# Designing a minibinder against a bacterial dTTP/UTP pyrophosphatase

The target, a bacterial dTTP/UTP pyrophosphatase: MRCLLVSTSPRRKELFRYICDEFDVVSPHYEEEPYNGGDINEFVLRQAKGKLDSVTWENYDVVVASDTVVYIPSSDMLLGKPKDEKDAVFMLKMLMGRTHSVITGVAIKVDGKLHLIHETTQVKFRIVPDKFIEEYVSTGLPLDKAGAYGIQDSYGAILVESIIGDYYNVVGFPVGRVWEILSPYIAS

The starting binder, 66 residues long: QDLEDKYSEEDIRIMFKLYSKERGYYLGKKDNEENLELAKLYIEELQEDKEDLDKYLKEAREFAKQ

Folding the sequences together gives this model.
């Protein structure tokens, strides 16, 4: 079974290995659209499908692409990765003391069929001093992550007060949901 | 509150619209109090690096005309 992961994310590469022992990785050739309103789940699915369609995959039995965003319902704002350290500080301050949604869309091509799935996890941040945020951002760890945090790092572990939903979705990839689609083809 | 003394709420929201577009953020359909407070926070962070918010407001007004 030849598997292809369409992603630049090291975290997704690690998590996809839980499902597929061997796979190739390729970067998507997809220009992300701005979100202009409408159903967020449809948006992330469109982004995931766009990434999957941006590469040559005809010689693979399984192709997976995904897109993850952070949505703050109380302020009705959608965030991606921070562009610089100041942006990371701002994102963390926006999330502080609030519940936000981590939303991932996944596009899976297997057995000639396209599957589009989405996963949402609710995450609540505690309130922390500005010094904590500054120290975190100075590590560089926030810069490649949507919402400027990783739940799995030491600062993220302190920031996150609680979650409702899939932990691995917050890390960057809803492993269980993807496994449900792929297991009939791989587990044998 | 130096930001509120110098700039109206409309000025702050217009600047935040340009900022959000430049950063790829989506601002929702609502102009609520939480959006305004986040806009103030973001503009205050920009002001701490300095610079020229009056110039930025001119750019934001030009953006809003399109």
């Amino acid at each position: 079974m030849r598997c292809l992961l369409v992603s630049t994310s090291p975290r997704r590469k690690e998590l996809f290995r839980y499902i597929c022992d061997e796979f190739d990785v390729v970067s998507p050739h997809y220009e992300e659209e701005p979100y202009n309103g409408g159903d967020i789940n449809e948006f992330v699915l469109r982004q995931a499908k766009g990434k999957l369609d941006s590469v040559t995959w005809e010689n693979y039995d399984v192709v997976v692409a995904s897109d993850t965003v952070v949505y703050i319902p109380s302020s009705d704002m959608l965030l991606g990765k921070p562009k610089d350290e100041k942006d990371a500080v701002f994102m963390l301050k926006m999330l502080m003391g609030r519940t936000h949604s981590v939303i991932t869309g996944v596009a899976i091509k297997v057995d000639g069929k396209l599957h589009l799935i989405h996963e949402t996890t609710q995450v609540k941040f505690r309130i922390v001093p500005d010094k904590f945020i500054e120290e975190y951002v100075s590590t560089g760890l926030p810069l490649d992550k949507a919402g400027a945090y990783g739940i799995q790092d030491s600062y993220g572990a302190i920031l996150v007060e609680s979650i409702i939903g899939d932990y691995y979705n917050v890390v960057g990839f809803p492993v269980g949901r993807v496994w449900e689609i792929l297991s009939p083809y791989i587990a044998s | 509150q130096d930001l509120e003394d110098k700039y109206s709420e409309e000025d702050i929201r217009i600047m935040f619209k340009l900022y959000s577009k430049e950063r790829g953020y989506y601002l929702g359909k609502k102009d609520n109090e939480e959006n305004l407070e986040l806009a103030k926070l973001y503009i205050e962070e920009l002001q701490e690096d300095k610079e020229d918010l009056d110039k930025y407001l001119k750019e934001a007004r030009e953006f809003a005309k399109q």

The site includes a target strand (Asp76 to Leu79), a nearby helix bearing Asp87, Phe90, Met91 and Met94, and the loop around Tyr35. The binder pairs its own strand with the target's and flanks it with two helices. All structures and outcomes here are computed, and none has been checked by experiment. Each trial alters the template, meaning the best design so far.

## Trial 1

Problem: What does L38F, in the binder's second helix, do?

Solution: The modelled interaction gets stronger, and this design becomes the template. Leu38 rests against target Met94, whereas Phe38 also reaches Ser75, Met77 and Arg98. The larger ring probably fills the space between the two methionines, whose flexible side chains suit aromatic partners.

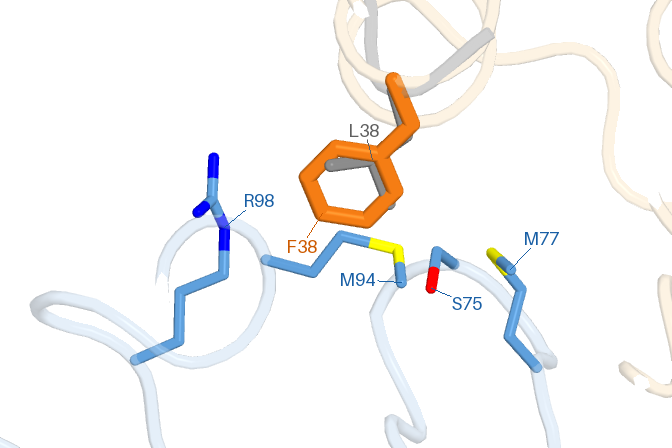
L38F beside target Ser75, Met77, Met94 and Arg98, with the old side chain gray, the new one orange and target residues blue. Throughout, dashed lines are the polar contacts of just the one model drawn; the text goes by what most predictions agree on, which may be fewer bonds.

## Trial 2

Problem: How does Y26H in the strand fare with N35R in the second helix?

Solution: Predicted binding is essentially unchanged, so the template stays. His26 keeps the backbone pairing with target Leu78 and trades packing against Gly37 and Leu78 for a hydrogen bond to the Tyr35 backbone. Binder Arg35 bonds to the backbone of target Ser75, as asparagine does, and adds Asp76. Gains and losses may cancel.

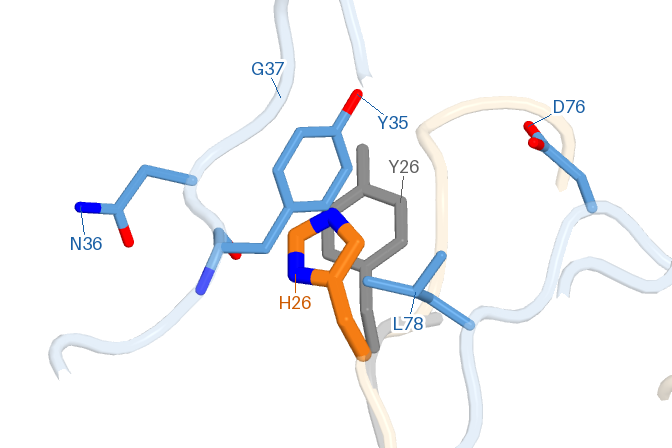
Y26H with target Tyr35, Asn36, Gly37, Asp76 and Leu78.

## Trial 3

Problem: What follows from placing a phenylalanine in each helix, through Y19F and E45F?

Solution: The modelled interaction holds level, and neither substitution is kept. Phe19 sits more firmly against target Phe90, while Phe45 exchanges a salt bridge with Lys86 for contact with Val89 and Phe90. The added hydrophobic contact seems only to offset the lost charge pair.

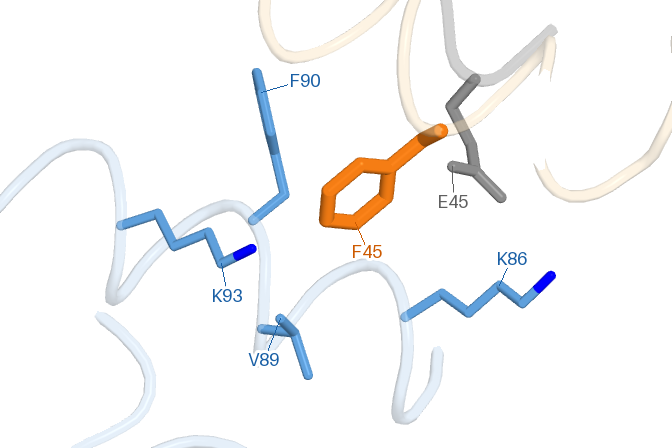
E45F with target Lys86, Val89, Phe90 and Lys93.

## Trial 4

Problem: What happens with Y25F in the strand and E37D, F38R and L41V in the second helix?

Solution: The predicted loss is large, and the template stands. The complex cannot be placed reliably, so only the old contacts offer clues. Tyr25 loses the hydroxyl that bonds to target Asp87, and the side chains facing Arg98 and Phe90 are shortened. Arg38 brings positive charge between the target methionines and near Arg98, a plausible but unisolated cause.

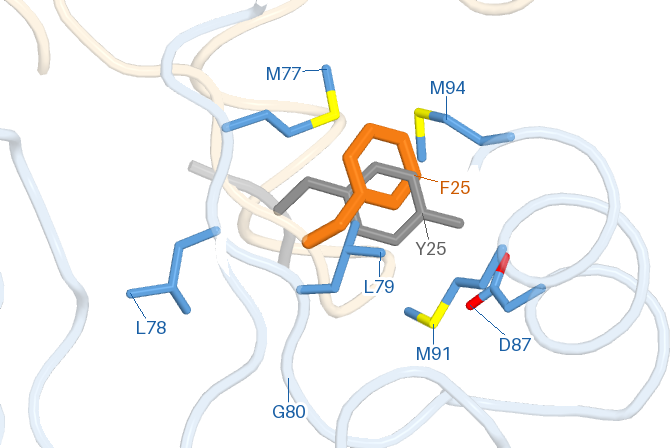
Y25F with target Met77, Leu78, Leu79, Gly80, Asp87, Met91 and Met94.

## Trial 5

Problem: What is the effect of shrinking one side chain with Y25S and enlarging another with L41F?

Solution: The modelled interaction gets weaker, and both are dropped. Tyr25 lies among target Met77, Leu79, Met91 and Met94 and bonds to Asp87, but serine merely grazes Leu78 and Met91, probably leaving this hydrophobic patch underfilled. Phe41 retains target Phe90 but loses Lys93, and may share the blame.

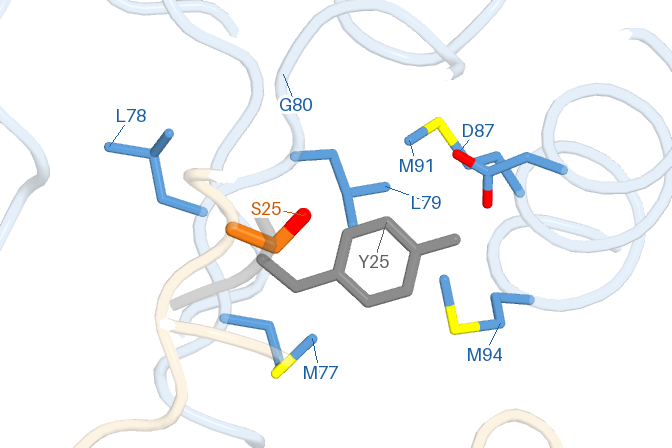
Y25S with target Met77, Leu78, Leu79, Gly80, Asp87, Met91 and Met94.

## Trial 6

Problem: How does the binder respond to F16K, Y19Q and E22K in the first helix, plus Y26H?

Solution: Predicted binding falls sharply, so the template is retained. No dependable arrangement emerges. Because His26 is tolerated in trial 2, suspicion falls on the helix, especially on replacing Phe16, which covers target Met77, with a charged lysine. Binder Tyr19 and Glu22 only brush the target, though changing them could disturb the binder's own fold.

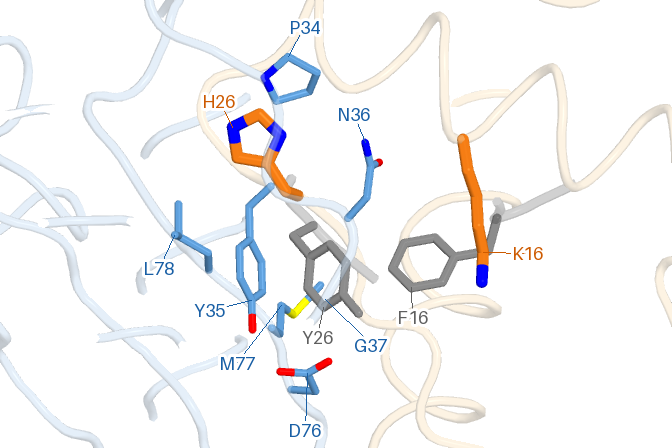
Y26H and F16K with target Pro34, Tyr35, Asn36, Gly37, Asp76, Met77 and Leu78.

## Trial 7

Problem: What comes of R23N in the loop before the strand, with E34S, F38V and E45Y in the second helix?

Solution: The result is a predicted loss, and nothing carries forward. The binding geometry is uncertain. These substitutions remove the salt bridges from Arg23 to target Asp84 and Asp87, from Glu34 to Arg98, and from Glu45 to Lys86. Val38 is also likely too short to span the methionines. The costs cannot be separated.

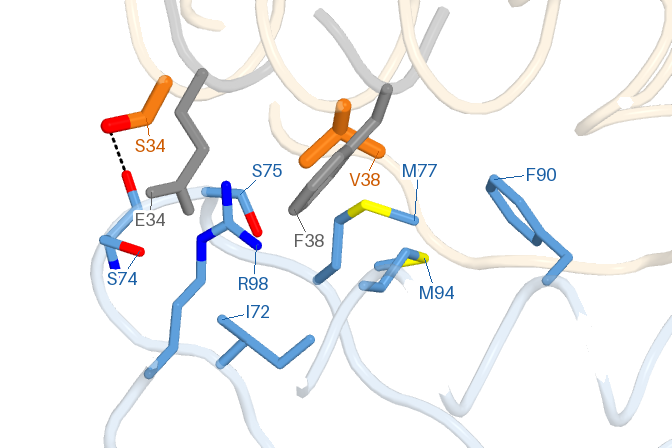
E34S and F38V with target Ile72, Ser74, Ser75, Met77, Phe90, Met94 and Arg98.

## Trial 8

Problem: What does D49Q, further along the second helix, do alone?

Solution: The modelled interaction weakens, so Asp49 stays. Glutamine still touches target Lys86 but cannot form the aspartate's salt bridge. In this template, the charge pair appears to matter.

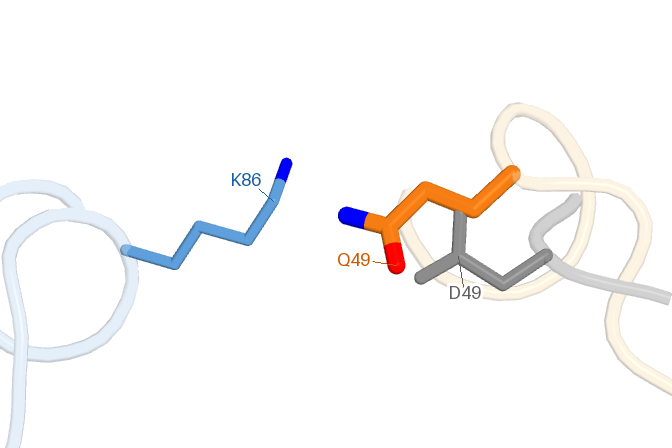
D49Q with target Lys86.

## Trial 9

Problem: How do R23L and F38H fare together?

Solution: There is a large predicted loss, and the template is unchanged. The binder finds no trustworthy placement. Leu23 cannot pair with target Asp84 and Asp87, and His38 offers a smaller, more polar ring to Met77 and Met94. Either could contribute, though every replacement of Phe38 so far accompanies a loss.

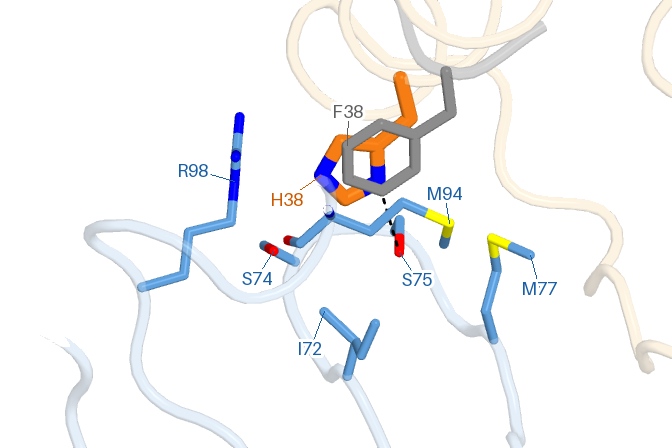
F38H with target Ile72, Ser74, Ser75, Met77, Met94 and Arg98.

## Trial 10

Problem: What results from combining E22A, Y25I, E34I and E37R?

Solution: The modelled interaction gets weaker, and the set is discarded. Ala22, like glutamate, only skims target Lys83. Ile25 holds Leu79 and Met91 but gives up the tyrosine's other contacts. Binder positions 34 and 37 both lose their salt bridges to target Arg98, and Arg37 may be repelled by it, which could account for the decline.

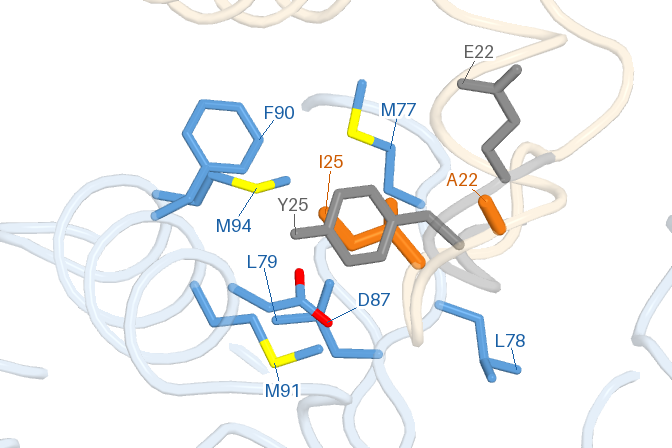
Y25I and E22A with target Met77, Leu78, Leu79, Asp87, Phe90, Met91 and Met94.

## Trial 11

Problem: What about R23G and K30E in the loops, L27V in the strand and E45P in the second helix?

Solution: No clear predicted change results, and the template stays. Gly23 forfeits the salt bridges to target Asp84 and Asp87, Glu30 and Pro45 make no lasting contact, and Val27 still meets Met77. New hydrogen bonds, from binder Tyr19 to target Asp87 and between the backbones of binder Gly28 and target Ser75, may compensate. Arg23 seems dispensable here, which points toward His38 in trial 9.

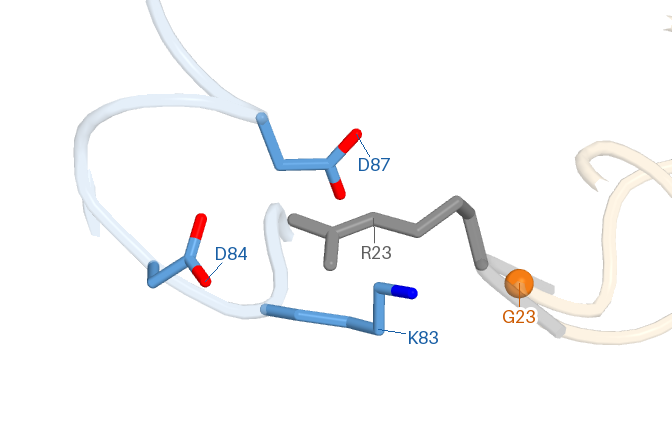
R23G with target Lys83, Asp84 and Asp87.

## Trial 12

Problem: What do the neighbouring strand substitutions Y25I and Y26Q do?

Solution: The modelled interaction gets much stronger, making this the new template. Ile25 contacts target Leu79 and Met91. Gln26 preserves the pairing with Leu78 and bonds to the Tyr35 backbone. Binder Gly24 gains backbone hydrogen bonds to target Gly80 and Asp87, suggesting that slimmer, strand-compatible side chains let the backbones approach more closely. Ile25 also appears in the weaker design of trial 10, so context matters and neither substitution earns sole credit.

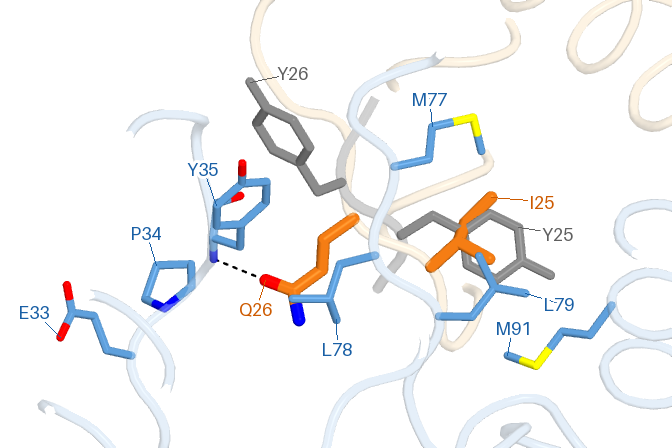
Y25I and Y26Q with target Glu33, Pro34, Tyr35, Met77, Leu78, Leu79 and Met91.

## Trial 13

Problem: What is the effect of Y42L and I43V in the second helix?

Solution: A predicted gain follows, and both join the template. Leu42 keeps contact with target Phe90 but gives up the tyrosine's hydrogen bond to Asp87. Binder Tyr19 now bonds to that aspartate and leans on Phe90, while binder Leu41 reaches target Met94. The smaller residue may let its neighbours settle. Position 43 makes no persistent target contact before or after.

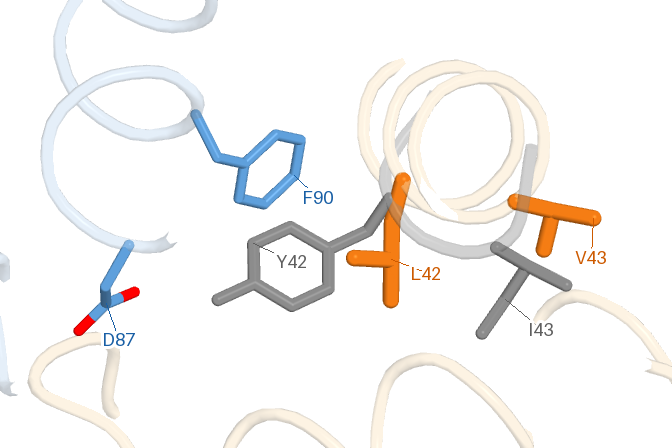
Y42L and I43V with target Asp87 and Phe90.

## Trial 14

Problem: How does the template respond to E22R, R23N, G28S and D49N?

Solution: The modelled interaction strengthens, and all four are adopted. Ser28 hydrogen-bonds to and nestles against target Asp76, replacing glycine's backbone pairing. Asn23 stays against Asp87 without the salt bridge to Asp84, and Arg22 only grazes Lys83. Asn49 improves contact with Lys86. Unlike in trial 8, Asp49 has no salt bridge to lose here, which may make neutralising it harmless. Binder Glu48 also gains a salt bridge to target Lys93. No single cause is isolated.

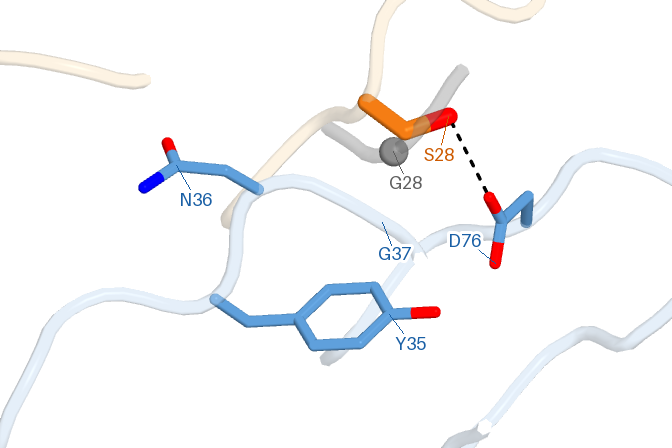
G28S with target Tyr35, Asn36, Gly37 and Asp76.

## Trial 15

Problem: What does the conservative substitution R22K do?

Solution: Predicted binding is about the same, so Arg22 remains. The backbone of Lys22 bonds to target Lys83, while binder Glu48 loses its salt bridge to Lys93. Either basic residue seems acceptable at this peripheral position.

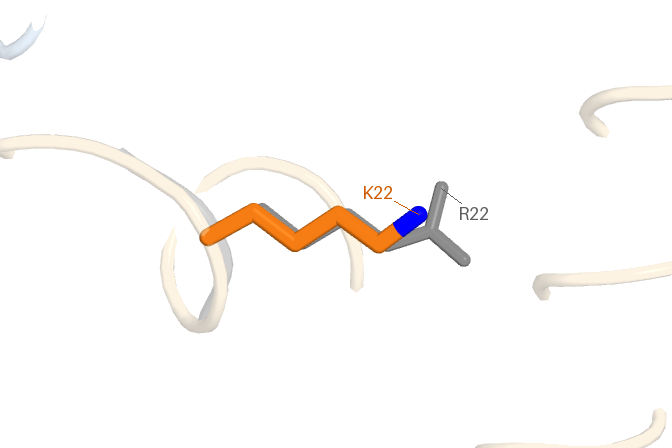
R22K, with no target residue close enough to be drawn.

## The resulting design

The best design comes from trial 14: QDLEDKYSEEDIRIMFKLYSKRNGIQLSKKDNEENLEFAKLLVEELQENKEDLDKYLKEAREFAKQ

It carries E22R, R23N, Y25I, Y26Q, G28S, L38F, Y42L, I43V and D49N. Its modelled interface is confident, with a large predicted gain over the start.

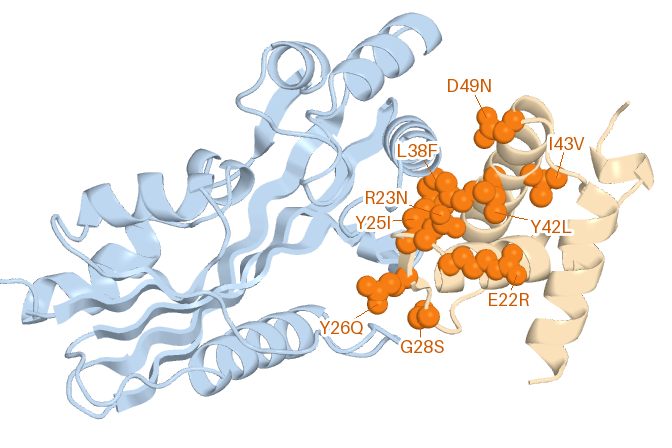
The final complex, with the target pale blue, the binder pale orange and side chains that differ from the start as orange spheres.

## What this target wants

The predictions favor a closely paired binder strand, with Gly24 bonding to target Gly80 and the backbone of position 26 to Leu78. Branched, hydrophobic Ile25 against target Leu79 and Met91 works best together with polar Gln26 facing the Tyr35 backbone.

They also favor hydrophobic cover for target Met77, Phe90 and Met94. Binder Phe38 has the most direct support, and Phe16, Leu27, Leu41 and Leu42 complete the patch. Around it, binder Tyr19 bonds to target Asp87 and Ser28 to Asp76, while Glu34 and Glu37 pair with target Arg98, and Glu45 and Glu48 with Lys93. Binder positions 22 and 23 look more permissive.

The predictions disfavor small, polar or charged replacements for Phe38, serine at 25, lysine at 16 and removal of the acids facing target Arg98, although all are tested only in combinations. They also argue against neutralising position 49 while it forms a salt bridge with target Lys86.